Designing a minibinder against a Sulfitobacter transposase zinc-ribbon protein

The starting design was a 67-residue minibinder that set four strands and the nearby loops against helices and loops of its target, a transposase zinc-ribbon domain-containing protein from Sulfitobacter. All structures and binding outcomes here were computer predictions, and none was measured.

Target sequence, possibly one domain of the protein: MNILNPNRQGSISWMMACLALPEDGVRVAYPDELSCTRRLAEVRWPKGVRCIRCESSDISFLKLRKLYHCRNCRTQFSVTSGTIAHRSHLELRMWFIAAEDIITAYARSTAAAWLTGHGLAEKYAISYAAAYRLKKQLLDDLSNPSGLIGPSICVRNVPLPPNAESSETYLNAWLIEQMMTMRRR

Starting binder: MKIEDMTLEEAIERVKKLNPQVSKAIKLKDNGNRVALLVDSENNVKGVLVEQDGKIKAFEGQRLQIR

Binder Leu37, Val39, Val45 and Val48 together covered target Met16 and Leu160, while binder Phe59 lay against target Ser13, Trp14, Leu142 and Ser143. Backbone hydrogen bonds joined binder Asn43, Val45 and Ala58 to target Leu160, Val158 and Ser143, respectively. Each variant carried substitutions in the binder and was compared with the template, meaning the best design up to that point.

1. Ile3Val shortened a loop residue that rested on target Pro145. The prediction was that this was likely a wash, and the template stayed. Valine still reached the same proline, so the extra carbon of isoleucine apparently added little.

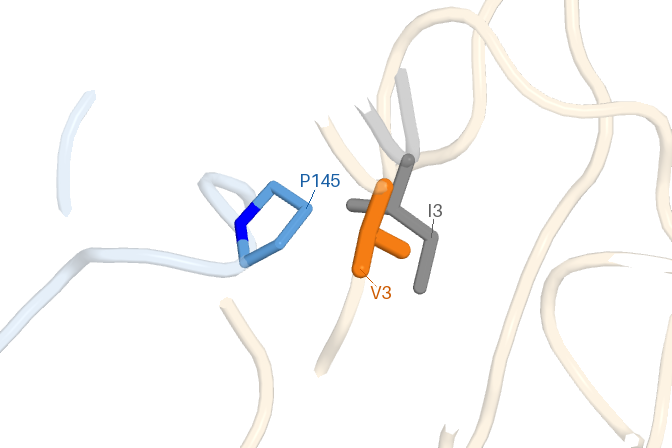
Ile3Val beside target Pro145, with the old side chain in gray, the new one in orange and the target's residues in blue. Only one of the repeated predictions is pictured each time, with dashes for its possible hydrogen bonds; the text counts only contacts that most of the models share.

2. Leu28Phe/Val45Ile enlarged two hydrophobic residues. Leu28, in the first strand, grazed target Ile12, Glu168 and Leu171, and loop residue Val45 sat on target Met16 and Leu160. What the pair did to predicted binding was weaken it severely. Phe28 pressed on target Ile12 and Leu171, and Ile45 kept its backbone bond while adding packing against target Val158 and Pro159. These extra contacts did not explain the loss, and neither substitution could be blamed alone.

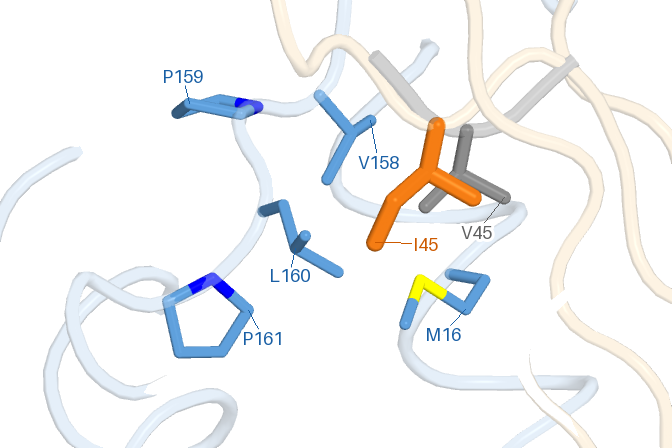
Val45Ile with target Met16, Val158, Pro159 and Leu160.

3. Asp30Gly removed a first-strand side chain that lay against target Ser11 and Ile12 and hydrogen-bonded to the latter's backbone, close to the like charge of target Glu168. The variant was expected to lose a great deal of affinity. Glycine only brushed that glutamate, and the binder shifted. The aspartate's anchoring probably outweighed any repulsion, and glycine may also have loosened the strand.

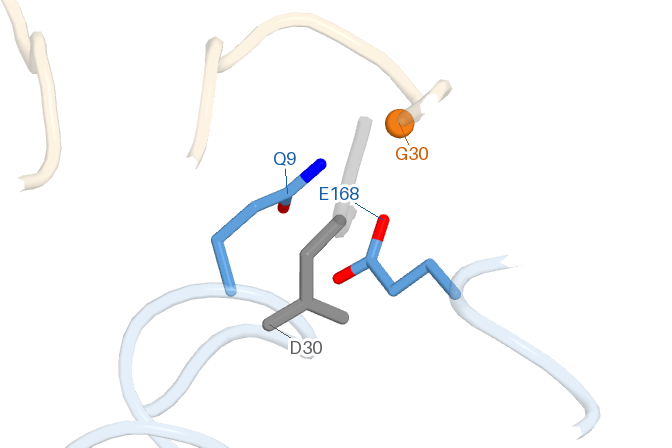
Asp30Gly near target Gln9 and Glu168, with the old binder laid onto the new pose.

4. Asn31Gly/Gly61Leu changed two loop positions with marginal contacts, Asn31 to target Ser11 and Glu168, and Gly61 to target Pro151 and Cys154. Modelled binding was enhanced, and this became the template. In a shifted pose, Leu61 lay on target Met16 and Val158, Gly31 skimmed target Arg8, and binder Leu28 settled on target Ile12 and Leu171, though a few contacts elsewhere went. Covering more nonpolar surface with leucine was a plausible benefit, but the two substitutions shared the credit.

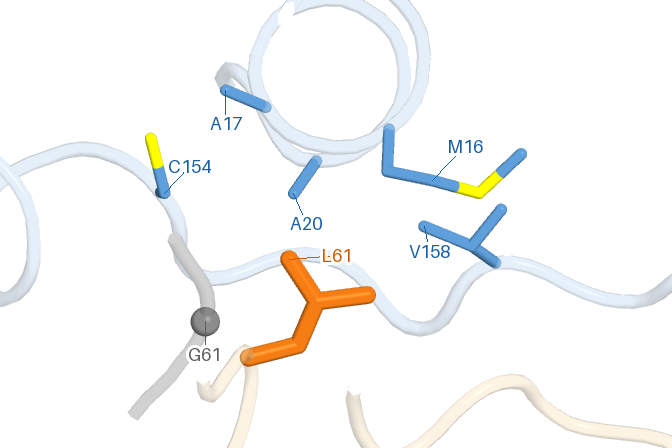
Gly61Leu among target Met16, Ala17, Ala20, Cys154 and Val158.

5. Asn43Leu replaced a loop residue that hydrogen-bonded to the backbone of target Leu160 and Pro161. It was likely neutral for predicted binding and was not kept. Leucine preserved the backbone-to-backbone bond with target Leu160 and traded the other bonds for packing against target Pro162 and Glu165, seemingly an even exchange.

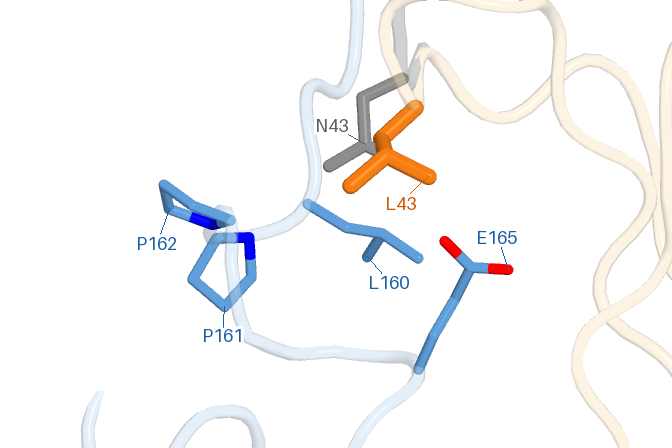
Asn43Leu alongside target Leu160, Pro161, Pro162 and Glu165.

6. Asp30Glu/Phe59Leu altered the aspartate that now engaged target Arg8, Ser11 and Ile12, and the fourth-strand ring that now met target Leu4, Ser13, Met16 and Ala17. The computed effect on binding was to weaken it sharply. Glu30 kept the bond to target Ile12 but sat near the negative charge of target Glu168, Leu59 contacted target Ser13, Ala17 and Leu142, and the pose moved. Repulsion, loss of the broad aromatic face, or both could have been responsible.

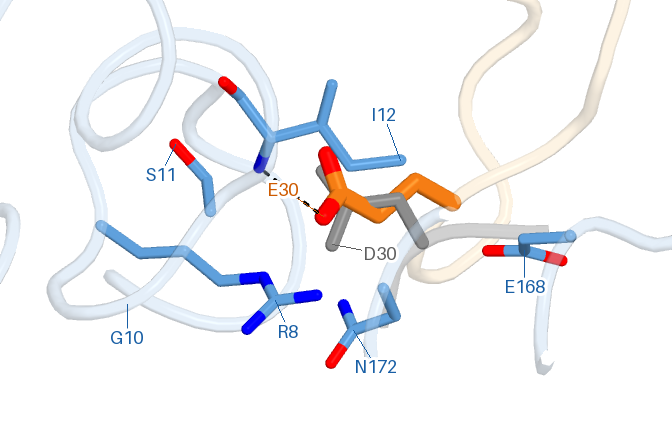
Asp30Glu with target Arg8, Ser11, Ile12 and Glu168.

7. Asp30Val/Phe59Tyr changed the same two residues, the aspartate bonded to target Ile12 and the ring lying on the target helix around Met16. This variant was predicted to lose much of its affinity. It could not be placed on the target with confidence, so there were no contacts to interpret. Valine cannot make a side-chain hydrogen bond and a tyrosine hydroxyl is costly to bury, but either explanation was conjecture.

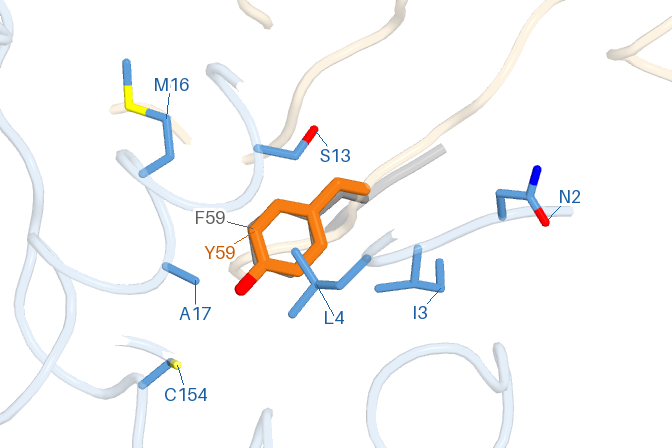
Phe59Tyr with target Leu4, Ser13, Met16 and Ala17.

8. Gly31Ser put a small polar side chain on a loop position that only skimmed target Arg8. Modelled binding was greatly diminished. Serine hardly reached target Glu168, but binder Asp30 ended up near that like charge, and the salt bridge from binder Lys24 to target Glu165 disappeared. Glycine may have allowed a loop shape that positioned the neighboring aspartate well.

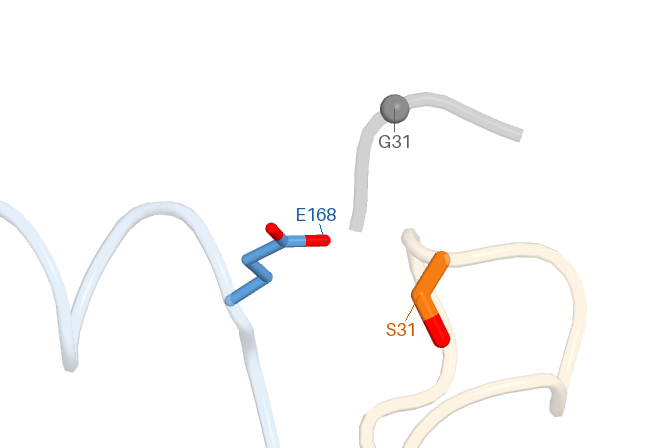
Gly31Ser near target Glu168, with the old binder superimposed on the new pose.

9. Glu60Pro replaced a fourth-strand residue that made only glancing contact with target Met1 and Asn2. By the prediction it was likely an improvement, and it joined the template. Pro60 nestled against target Pro151, and the pose shifted, bringing binder Ile3 and Glu4 onto target Pro145 while binder Leu28 lost its packing. A rigid, nonpolar ring probably suited this patch better than a flexible acid.

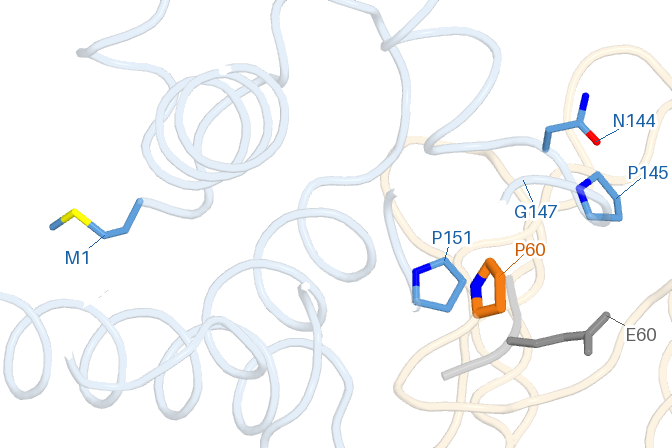
Glu60Pro with target Asn144, Pro145, Gly147 and Pro151.

10. Leu61Ile moved the branch point of a side chain that by now rested on target Ala20 and Cys154. What this did to predicted binding was weaken it. Isoleucine contacted target Met16 instead, and the backbone of binder Gln62 lost its hydrogen bond to target Arg39. Since the two isomers are similarly hydrophobic, shape seemed to matter here.

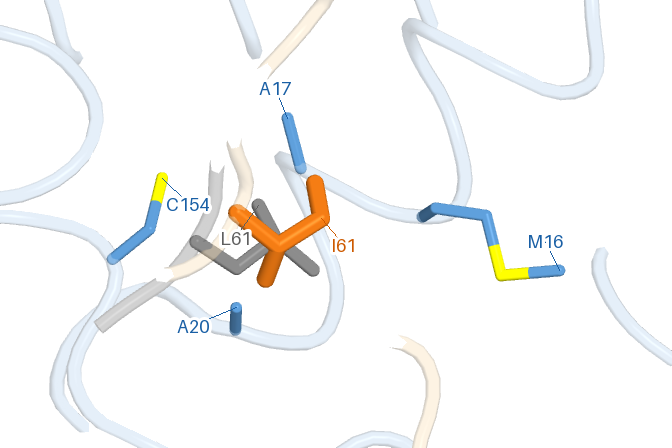
Leu61Ile among target Met16, Ala17, Ala20 and Cys154.

11. Leu37Met lengthened a second-strand residue lying on target Met16 and Leu160. The variant was expected to keep roughly the template's affinity and was not adopted. Methionine held both contacts and reached target Leu171, while binder Val39 came off target Leu160. The site appeared to accept either hydrophobic side chain.

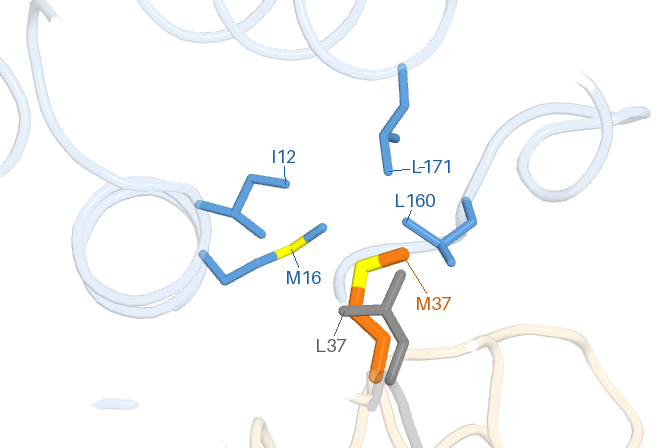
Leu37Met with target Ile12, Met16, Leu160 and Leu171.

12. Arg67Leu changed the binder's C-terminal residue, which had no consistent contact with the target. Computed binding was essentially unaffected, so arginine stayed. Leucine lay against target Pro145 and Ser146, but hydrogen bonds to target Ser11 and Arg39 were lost elsewhere. Those losses may have offset the gain, or packing by a chain end may have been worth little.

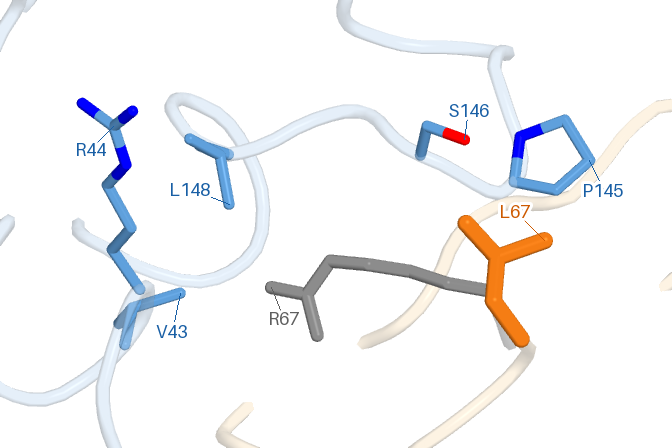
Arg67Leu near target Val43, Arg44, Pro145 and Ser146.

13. Leu28Asp/Lys57Gly replaced a leucine in light contact with target Ile12, Glu168 and Leu171, and a fourth-strand lysine resting on target Ser143. The pair was likely a major setback for predicted binding. Asp28 sat against target Glu168, Gly57 scarcely reached target Ile3, and binder Gln62 lost two backbone bonds. Putting one acid against another and placing glycine in a strand were both plausible costs, which this variant could not separate.

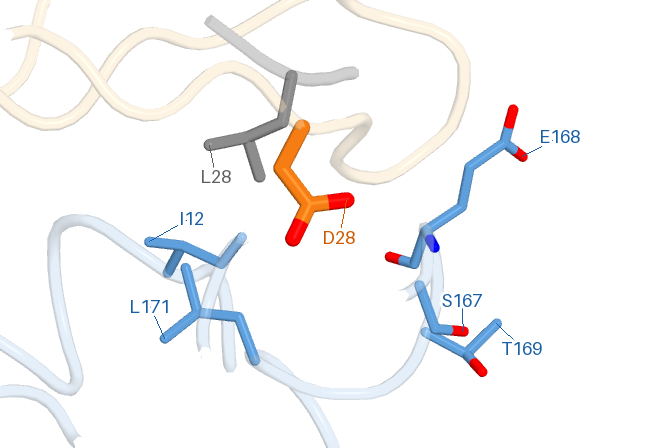
Leu28Asp with target Ile12, Glu168 and Leu171.

14. Gln62Val replaced a loop residue that contacted target Val155 and made hydrogen bonds to target Arg39, Cys154 and Arg156. Its modelled effect on binding was to strengthen it, and it was carried forward. Valine itself only grazed target Pro151, but binder Arg63 now packed against target Val43 and was no longer near the like charge of target Arg39. Binder Leu28 and Val45 also gained packing. The benefit therefore looked indirect, perhaps coming from a repositioned loop.

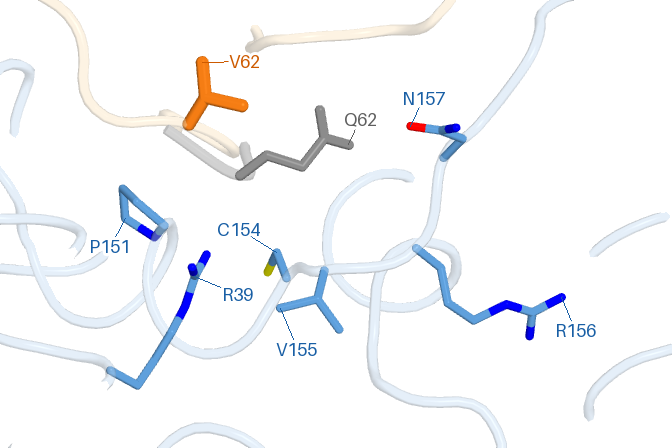
Gln62Val with target Arg39, Pro151, Cys154, Val155 and Arg156.

15. Leu64Ile/Ile66Tyr altered two tail residues at target Pro145, which Leu64 brushed and Ile66 leaned on. The variant was predicted to lose affinity. Tyr66 stayed on that proline and Ile64 had no lasting contact, while binder Leu28 and Val45 gave up their recent packing gains. The larger ring found no new partner, but the local contacts did not clearly account for the decline.

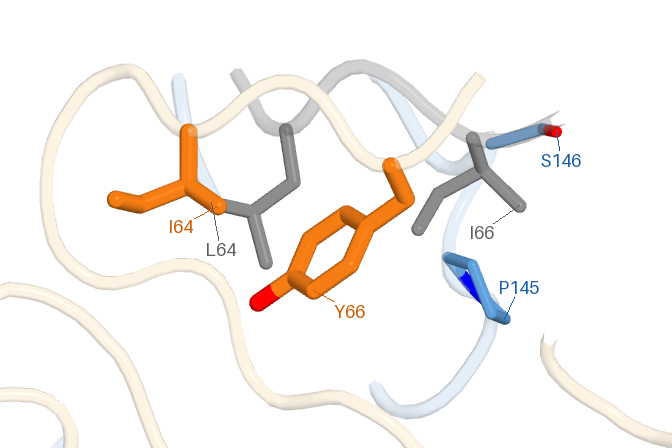
Leu64Ile/Ile66Tyr beside target Pro145 and Ser146.

16. Asp30Asn/Val45Phe neutralized the aspartate bonded to target Ile12 and enlarged the valine seated on target Met16, Val158 and Leu160. Computed binding was much diminished. Asn30 hydrogen-bonded to target Glu168 in place of the target Ile12 backbone, Phe45 kept the valine's partners, and binder Lys24 lost its salt bridge to target Glu165. The redirected bond or crowding by the ring could have been the cause.

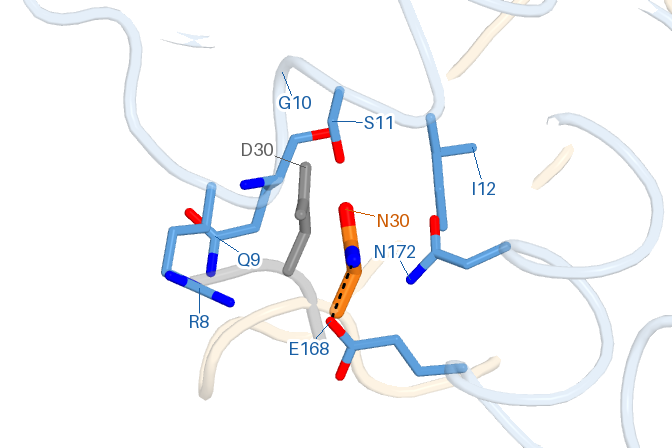
Asp30Asn with target Gln9, Ser11, Ile12 and Glu168.

The best design overall was variant 14, which carried Asn31Gly/Glu60Pro/Gly61Leu/Gln62Val. It was predicted to bind far better than the starting design, and its interface was modelled with confidence.

Final binder: MKIEDMTLEEAIERVKKLNPQVSKAIKLKDGGNRVALLVDSENNVKGVLVEQDGKIKAFPLVRLQIR

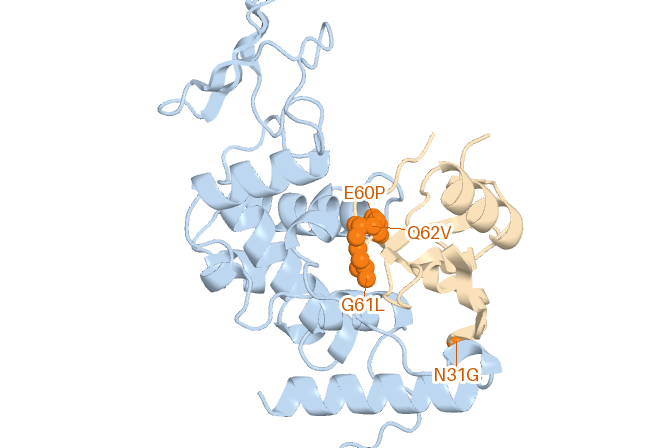
The whole final complex, with the target in pale blue, the binder in pale orange and the side chains that differ from the start as orange spheres.

The predictions favored a hydrophobic center held by backbone hydrogen bonds. Binder Leu37, Val39, Val45 and Val48 covered the patch around target Met16 and Leu160, and binder Phe59 sat against target Trp14 and Leu142. The backbones of binder positions 43, 45 and 58 paired with target loops, and binder Lys24 supplied a salt bridge to target Glu165.

At one edge, the preferred binder residues were Asp30, bonded to the backbone of target Ile12, and glycine at 31. At the end of the fourth strand, they were proline at 60 against target Pro151, leucine rather than isoleucine at 61 near target Cys154, and valine at 62, which seemed to act through its neighbors. Binder positions 3, 37, 43 and 67 each tolerated the one replacement tried, without gain.

The predictions argued most consistently against replacing binder Asp30. Every variant that did so fared far worse, although only glycine was tested alone, and serine at 31 was also very costly. With less certainty, because the substitutions came in pairs, they discouraged extra bulk at 28, 45 or 66, an acid at 28 facing target Glu168, glycine at 57 and replacement of Phe59. They appeared to reward side chains that fitted the local shape and preserved the surrounding interface more than those that simply added contacts.